# Changing a minibinder on the surface of a YdhG-like protein

The binder covers a surface of strands and neighbouring loops on a YdhG-like domain-containing protein from Actinomycetota, where aromatic side chains sit beside positively charged ones. The binder is a helical miniprotein of 75 residues. Structures and outcomes here are all computed, and none has been tested by experiment.

Target sequence: MTSAPNSSSASTSFSTVSKQRHGEMTDDMTVDEYLENAPEPHRTTLCQIRESLRNILPEATEGLSYGVPAFMIDGTPVAGYAYFKNHCGFYPHSGSVLASVADELADYDWAKGTLRFPIDAPLPHSLLARLVEARTKQMGT

Starting binder: SKYYKEKFRISKKELNEILDFLKKKFNLGDDLYQIAKNIVKEVAKEIRDKRLAKTRKELMKKVLEKAIEKVDEFQ

The predicted pose of the binder on its target:
Amino acid sequence: MTSAPNSSSASTSFSTVSKQRHGEMTDDMTVDEYLENAPEPHRTTLCQIRESLRNILPEATEGLSYGVPAFMIDGTPVAGYAYFKNHCGFYPHSGSVLASVADELADYDWAKGTLRFPIDAPLPHSLLARLVEARTKQMGT
Amino acid sequence: SKYYKEKFRISKKELNEILDFLKKKFNLGDDLYQIAKNIVKEVAKEIRDKRLAKTRKELMKKVLEKAIEKVDEFQ
């Protein structure tokens, strides 16, 4: 699935290429564009994920990492998310975080680096806080 | 110089070969395939910009190895 960054400004040159907007930009505008391109109900669901993560990580920066939104501490991704046709994904950017909280993931489809959730049911704030805490402890933060 | 950056840019054919390998190795569905493509492009750019390869054989090996590592983190 092509992510939102590729679809918004089209292949136009200097004036609308997202890389040029990044050069003068805030990371919020790029994540905003990704979310504006998302269909409903994914967009509303991911906006709720984003707001939860803003509250959990008030000092983190936002941007795209590998074409999907991420919150970053000192340039290192600690929480990412994406929409797909029939689900959304959360990415702790670690192969071991999800296993470390597996007792709380019984209702979800997950793998070592991807936690999937419904397009219309965001991950709860408390679960996101636990996932971020597990990730930042691994980083020594 | 400009010769290094052009000599060590992966081709579209090489990109597709790496992606075909990753798709098979990880059984990638549509949801992860685009992320994998972005990973390969970003890894290749980093190796080229930091001049981490002296031959094209070394380039392809480093790109593949790093891409495997990064894709594994997303699956």

Binder helix 3 runs past target F84, H87, R116, Y91 and Y66, while the end of helix 4 meets target Y66, Y91, H93, K112 and T114. Every change is made in the binder, and each trial is compared with the current lead, initially the starting design.

## Trial 1: D30E/N38D/F74K

D30 has no steady contact. N38 lies against target Y66 and hydrogen-bonds to its backbone, while F74 nestles against target Y66, Y91 and H93. According to the structural model, these changes sharply decrease binding.

No reliable complex emerges. Putting charged lysine among aromatic rings is a plausible cause, though N38D may contribute.

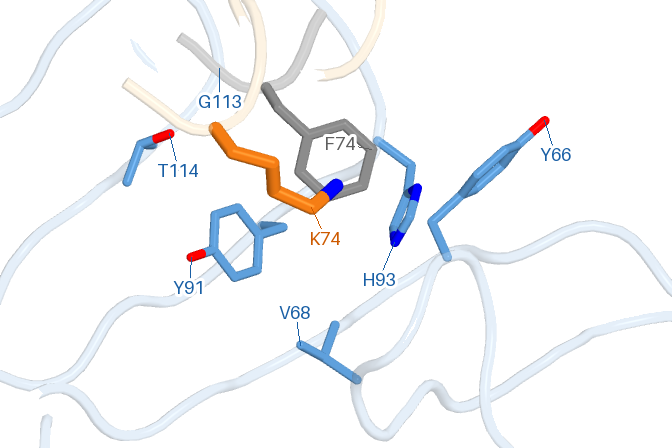
F74K near target Y66, Y91 and H93, with the old side chain gray, the new one orange and target residues blue. Here and below, any dashes link polar atoms that lie close in one sampled model; the text counts only contacts that most of the models share.

## Trial 2: K2N/R56Y

Neither K2, near the chain's start, nor R56, in helix 4, makes steady contact with the target. The predicted call: better, and both changes enter the current lead.

The new residues also stay off the interface, so contacts do not explain the gain.

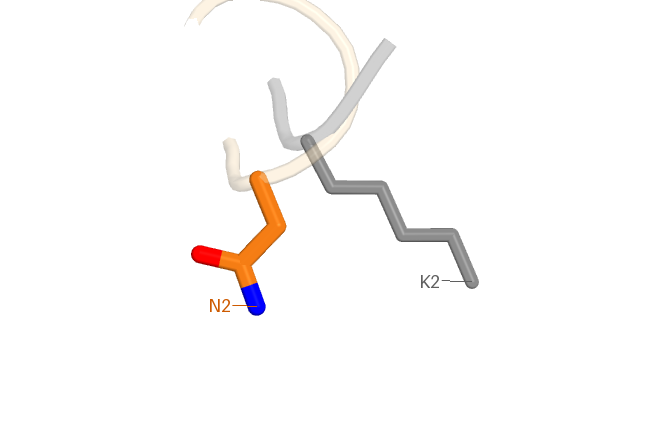
K2N, with no target residue close enough to draw.

## Trial 3: I35H/K70I/Q75H

I35 rests on target Y91, K70 on target Y66, and terminal Q75 on target K112. Under these changes, predicted affinity falls steeply.

H35 touches target V68 instead, I70 still meets Y66, and H75 only grazes the target. The binder shifts, and its N38 loses hold of Y66. Polar histidine may suit this hydrophobic spot poorly.

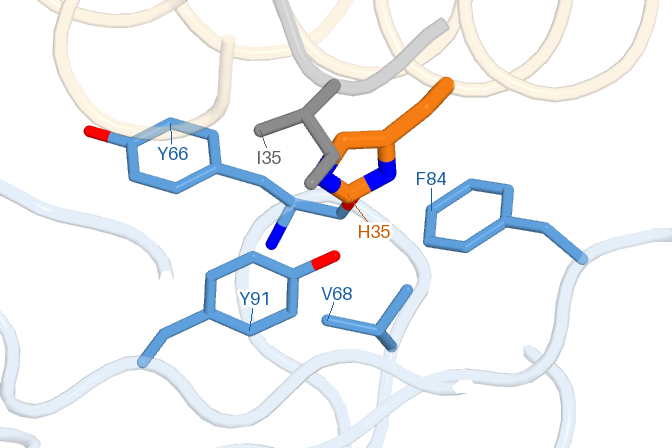
I35H near target Y66, V68, F84 and Y91.

## Trial 4: D31Q/E73T/Q75Y

D31 sits against target F84 and H87, hydrogen-bonds to H87 and forms a salt bridge with target R116. E73 brushes the target's loops, and Q75 touches target K112. Think of this set as a large predicted downgrade.

The model cannot place the binder confidently. Neutral glutamine cannot form the salt bridge, making D31Q a likely but unproven culprit.

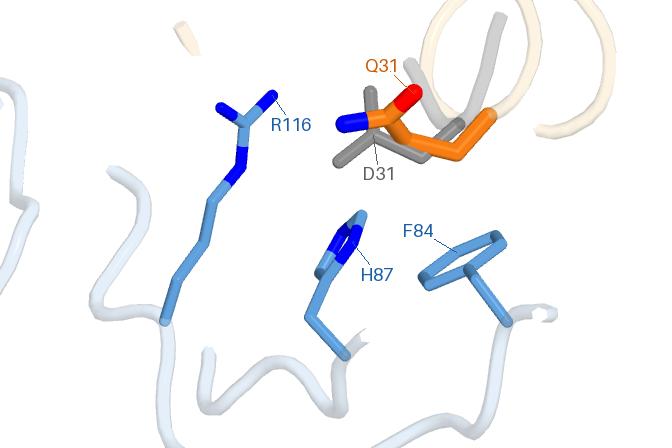
D31Q laid onto the earlier pose, near target F84, H87 and R116.

## Trial 5: I35L/E42Q

I35 contacts target Y91, while E42 lies on target Y66 and hydrogen-bonds to its backbone. According to the model, binding decreases greatly.

In a shifted pose, L35 meets target Y66 and V68, and Q42 touches Y66 without the hydrogen bond. The loss may reflect this repositioning, since both changes are chemically mild.

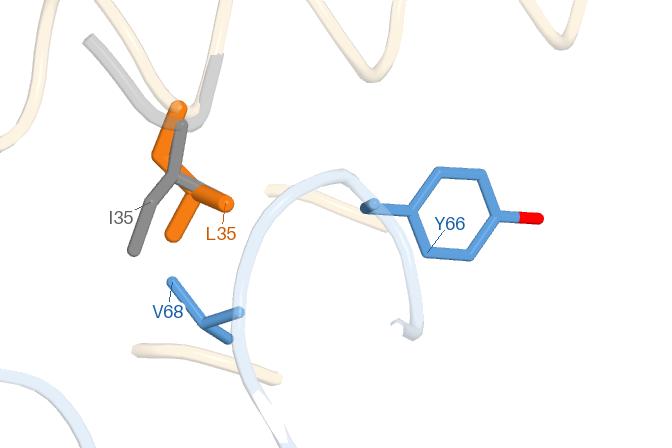
I35L near target Y66 and V68, with the old binder laid onto the new pose.

## Trial 6: L32M/E42Q/T55N

L32 grazes target Y91 and T114, E42 bonds to the target Y66 backbone, and T55 has no steady contact. The computed call: better, so all three carry forward.

Q42 keeps the hydrogen bond this time, M32 skims target T114 and R116, and N55 stays clear. As the pose shifts, binder I35 reaches target F84, and binder D72 and Q75 gain backbone hydrogen bonds with target K112. The new fit probably helps, but no single change can claim it.

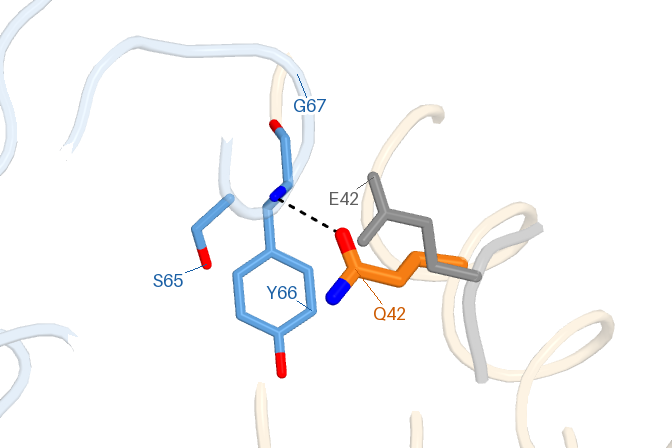
E42Q near target S65, Y66 and G67.

## Trial 7: S1D/Y3K/F74L

S1 and Y3 lie off the interface, while F74 sits among target Y66, Y91 and H93. Under these changes, expected affinity drops sharply.

No dependable pose is found. Leucine is hydrophobic but lacks a broad, flat ring, which suggests that this site needs aromatic shape as well.

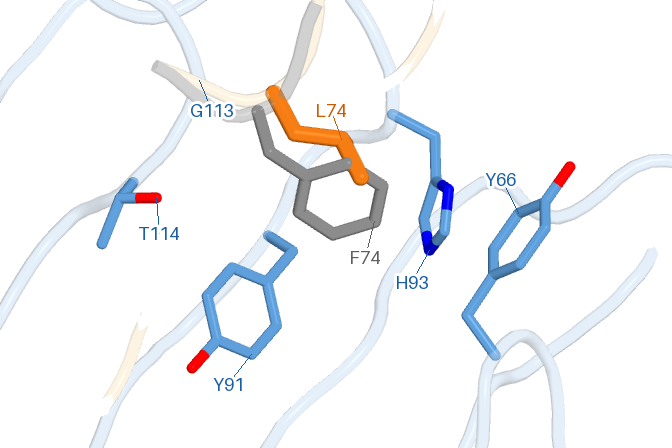
F74L laid onto the earlier pose, near target Y66, Y91 and H93.

## Trial 8: K7R/I35L/L59W

K7 and L59 have no steady contacts, and I35 lies against target F84 and Y91. Think of this set as a predicted upgrade, and it becomes the current lead.

R7 and W59 remain off the interface. With the pose adjusted, L35 touches target V68 and Y91, and binder E73 gains a backbone hydrogen bond with target G113. L35 and Q42 fared badly together in trial 5, so their value apparently depends on the surrounding sequence.

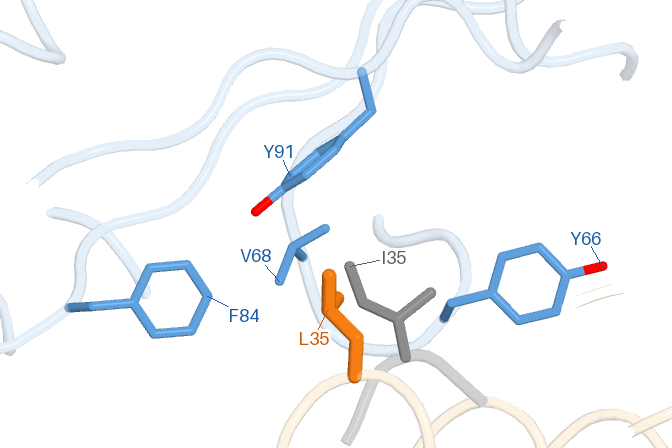
I35L near target Y66, V68, F84 and Y91.

## Trial 9: N38D/Q42A

N38 and Q42 both lie on target Y66 and hydrogen-bonds link each to its backbone; N38 also touches target G67. According to the model, binding decreases.

D38 keeps only G67, and A42 touches Y66 without bonding. The pose shifts: binder E73 gains a hydrogen bond to target H93, but E73 and F74 lose theirs to target G113. Losing the polar grip on Y66 likely outweighs the gain.

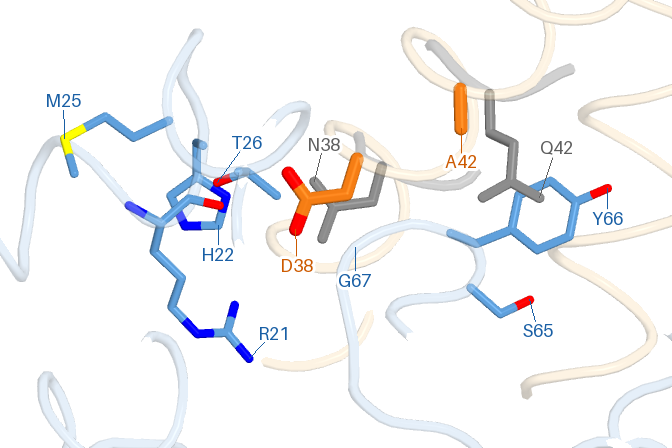
N38D and Q42A near target S65, Y66 and G67.

## Trial 10: S1D/V63I/D72E

S1 and V63 make no steady contact, while D72 holds target K112 through a salt bridge and a backbone hydrogen bond. The predicted call: worse.

D1 and I63 stay clear, and E72 hardly reaches K112. Glutamate keeps the charge, so its extra length may spoil the geometry.

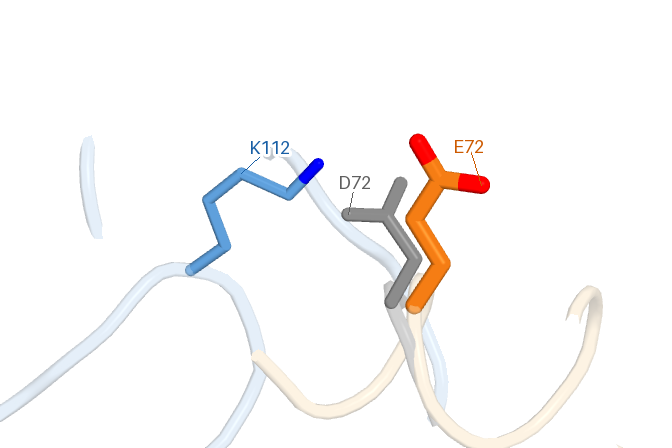
D72E near target K112.

## Trial 11: N2K/M32E/E73K

N2 is off the interface, and M32 skims target T114 and R116. E73 rests on target S94 and bonds, backbone to backbone, with target G113. Under these changes, modelled affinity goes far down.

K2 stays clear and K73 only grazes G113. In the shifted pose, E32 forms a salt bridge with R116 and binder K70 bonds to target Y66, but binder D72 and F74 lose backbone bonds to target K112 and G113. The additions apparently cannot offset a loosened helix end.

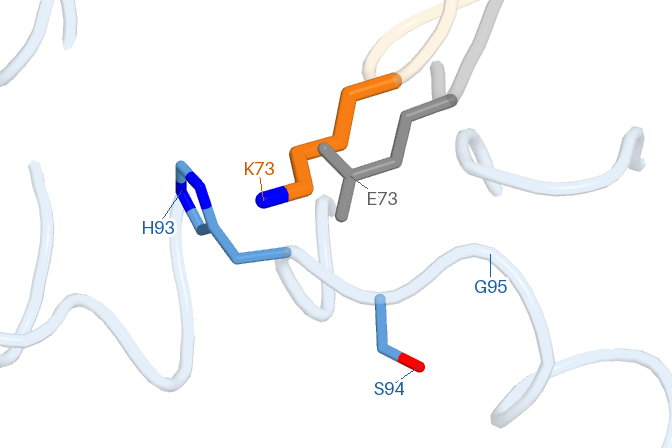
E73K near target H93, S94 and G95.

## Trial 12: N2K/Y3K

Neither N2 nor Y3 has a steady target contact. Think of this pair as neutral for predicted binding, leaving the current lead in place.

The pose shifts, but neither lysine engages the target. This tolerance makes Y3K a less likely cause of the loss in trial 7.

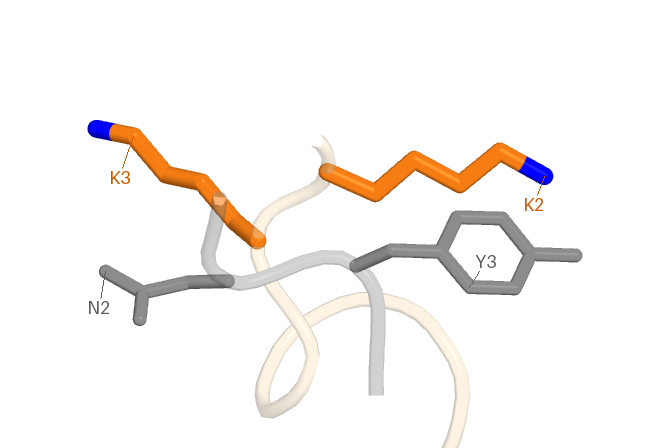
N2K and Y3K, with the old binder laid onto the new pose and no target residue close enough to draw.

## Trial 13: N38L/D72S/E73D

N38 holds target Y66 and touches G67, D72 pairs with target K112, and E73 meets target S94 and G113. According to the model, binding decreases steeply.

L38, unable to form side-chain hydrogen bonds, keeps only G67. S72 has no steady contact, and D73 merely brushes G113. The binder moves, and its F74 loses both Y66 and the G113 bond. Several losses probably add up.

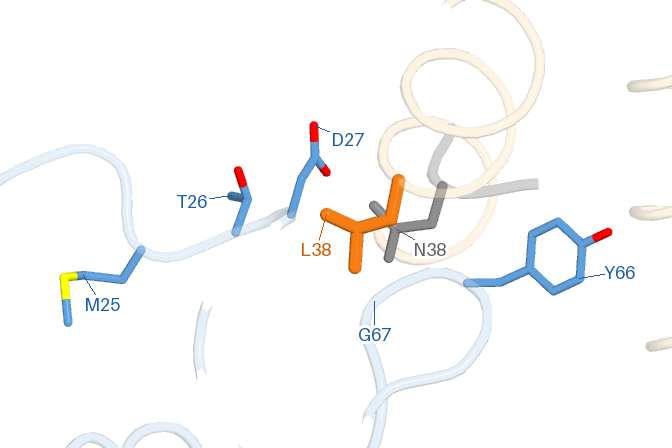
N38L near target M25, D27, Y66 and G67.

## Trial 14: E6Q/D72K/E73D

E6 lies off the interface, D72 pairs with target K112, and E73 contacts target S94 and G113. The computed call: far worse.

Q6 and K72 make no steady contact, D73 just grazes G113, and binder F74 loses its G113 bond as the pose shifts. Repulsion between binder K72 and target K112 may contribute.

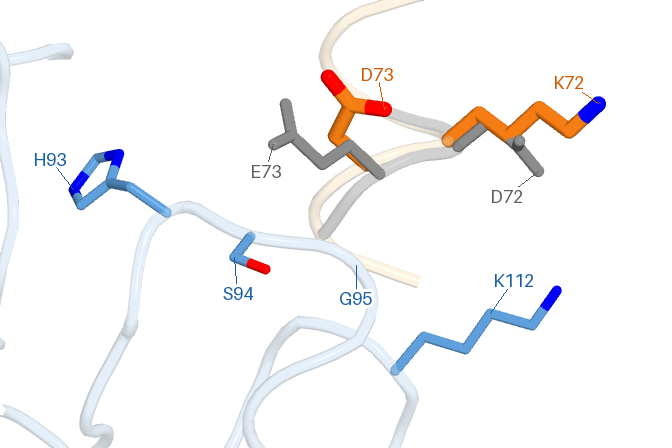
E73D and D72K near target H93, S94, G95 and K112.

## Trial 15: L35V/E73D

L35 sits against target V68 and Y91, and E73 against target S94 and G113. Under these changes, predicted affinity falls a long way.

The complex has no trustworthy pose. Both replacements keep their chemical character but are shorter, so either may fail to reach its partners.

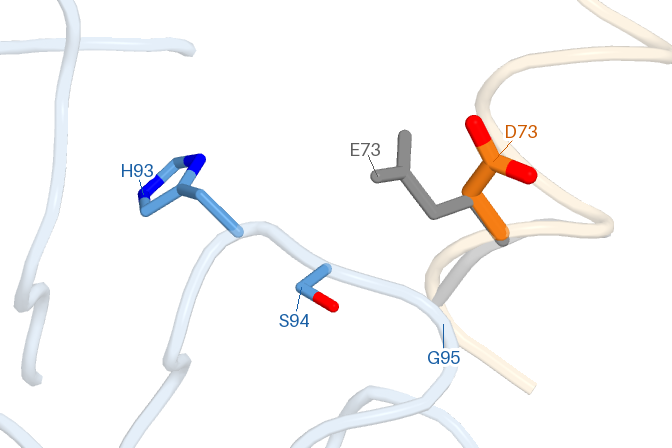
E73D laid onto the earlier pose, near target H93, S94 and G95.

## Trial 16: E6L/D31N

E6 has no steady contact, while D31 engages target F84, H87 and R116. Think of this pair as a major predicted downgrade.

L6 stays clear and N31 keeps only F84. The pose shifts, costing binder D72 and F74 their backbone bonds to target K112 and G113. Asparagine nearly matches aspartate in size, which points to the missing charge.

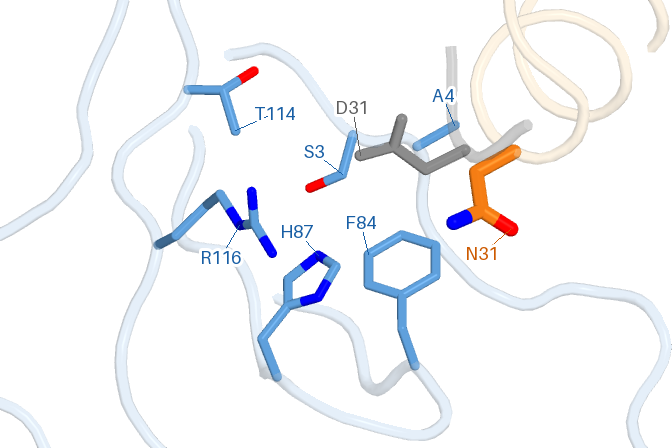
D31N near target F84, H87, T114 and R116.

## Trial 17: I39S/Q42M

I39 and Q42 both lie against target Y66, with Q42 bonded to its backbone. According to the model, binding decreases greatly.

S39 still touches Y66, but M42 meets target L64 and G67 instead. The binder shifts, its N38 releases Y66, and its D72 loses the backbone bond to target K112. Less hydrophobic cover and a missing polar partner probably unsettle the fit around Y66.

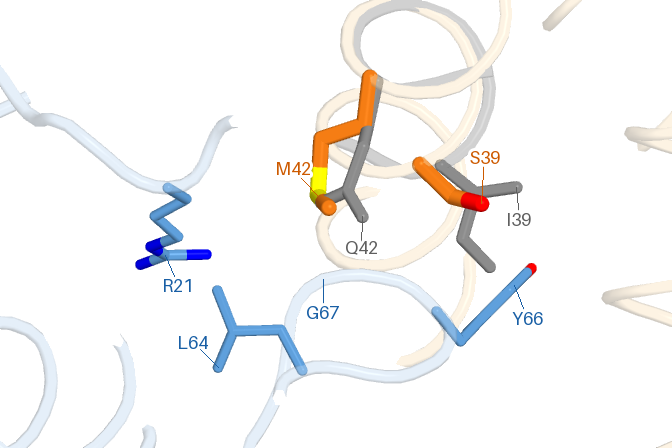
Q42M and I39S near target L64, Y66 and G67, with the old binder laid onto the new pose.

## Trial 18: D31L/D72E/Q75R

D31 engages target F84, H87 and R116, D72 holds target K112, and Q75 brushes target A111 and K112. The predicted call: much worse.

In a shifted pose, L31 touches target Y83 and F84, R75 makes a backbone hydrogen bond with R116, and E72 has no steady contact. Binder M32 and L35 gain F84, but N38 loses its bond to target Y66, and E73 trades target S94 and G113 for T114. Extra hydrophobic contact seemingly cannot replace the lost salt bridges.

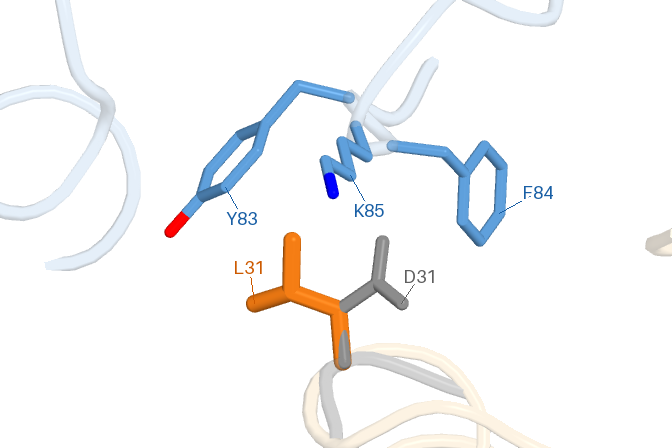
D31L near target Y83, F84 and K85, with the old binder laid onto the new pose.

## The final design

The best design comes from trial 8 and carries K2N/K7R/L32M/I35L/E42Q/T55N/R56Y/L59W. It is predicted to bind far better than the start, with a confidently modelled interface.

Final binder: SNYYKERFRISKKELNEILDFLKKKFNLGDDMYQLAKNIVKQVAKEIRDKRLAKNYKEWMKKVLEKAIEKVDEFQ

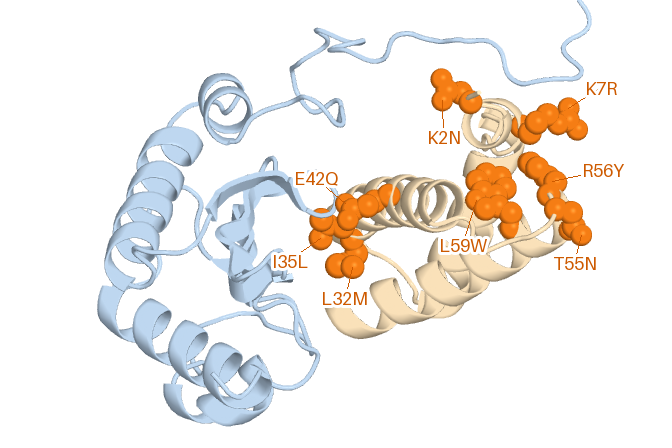
The final complex, with the target pale blue, the binder pale orange and side chains that differ from the start as orange spheres.

## What this target wants

Every trial combines changes, so these preferences are inferences. Along binder helix 3, the predictions favor aspartate at 31, facing target H87 and R116, and leucine or isoleucine at 35, against target Y91. Around target Y66, they favor asparagine at 38 and glutamine or glutamate at 42 for hydrogen bonding to the backbone, with hydrophobic I39 and the long side chain of K70 providing cover.

At the end of helix 4, they favor aspartate at 72 for target K112, glutamate at 73 beside target S94, and phenylalanine at 74 among target Y66, Y91 and H93. The backbone here should stay close enough to bond with target K112, G113 and T114.

The predictions argue against removing the charge at 31 or 72, shrinking 35 or 39, giving up the hydrogen bonds at 38 and 42, and losing the ring at 74. Even keeping the charge while altering the length at 72 or 73 accompanies poorer predicted binding, and new contacts offer little when established ones are lost.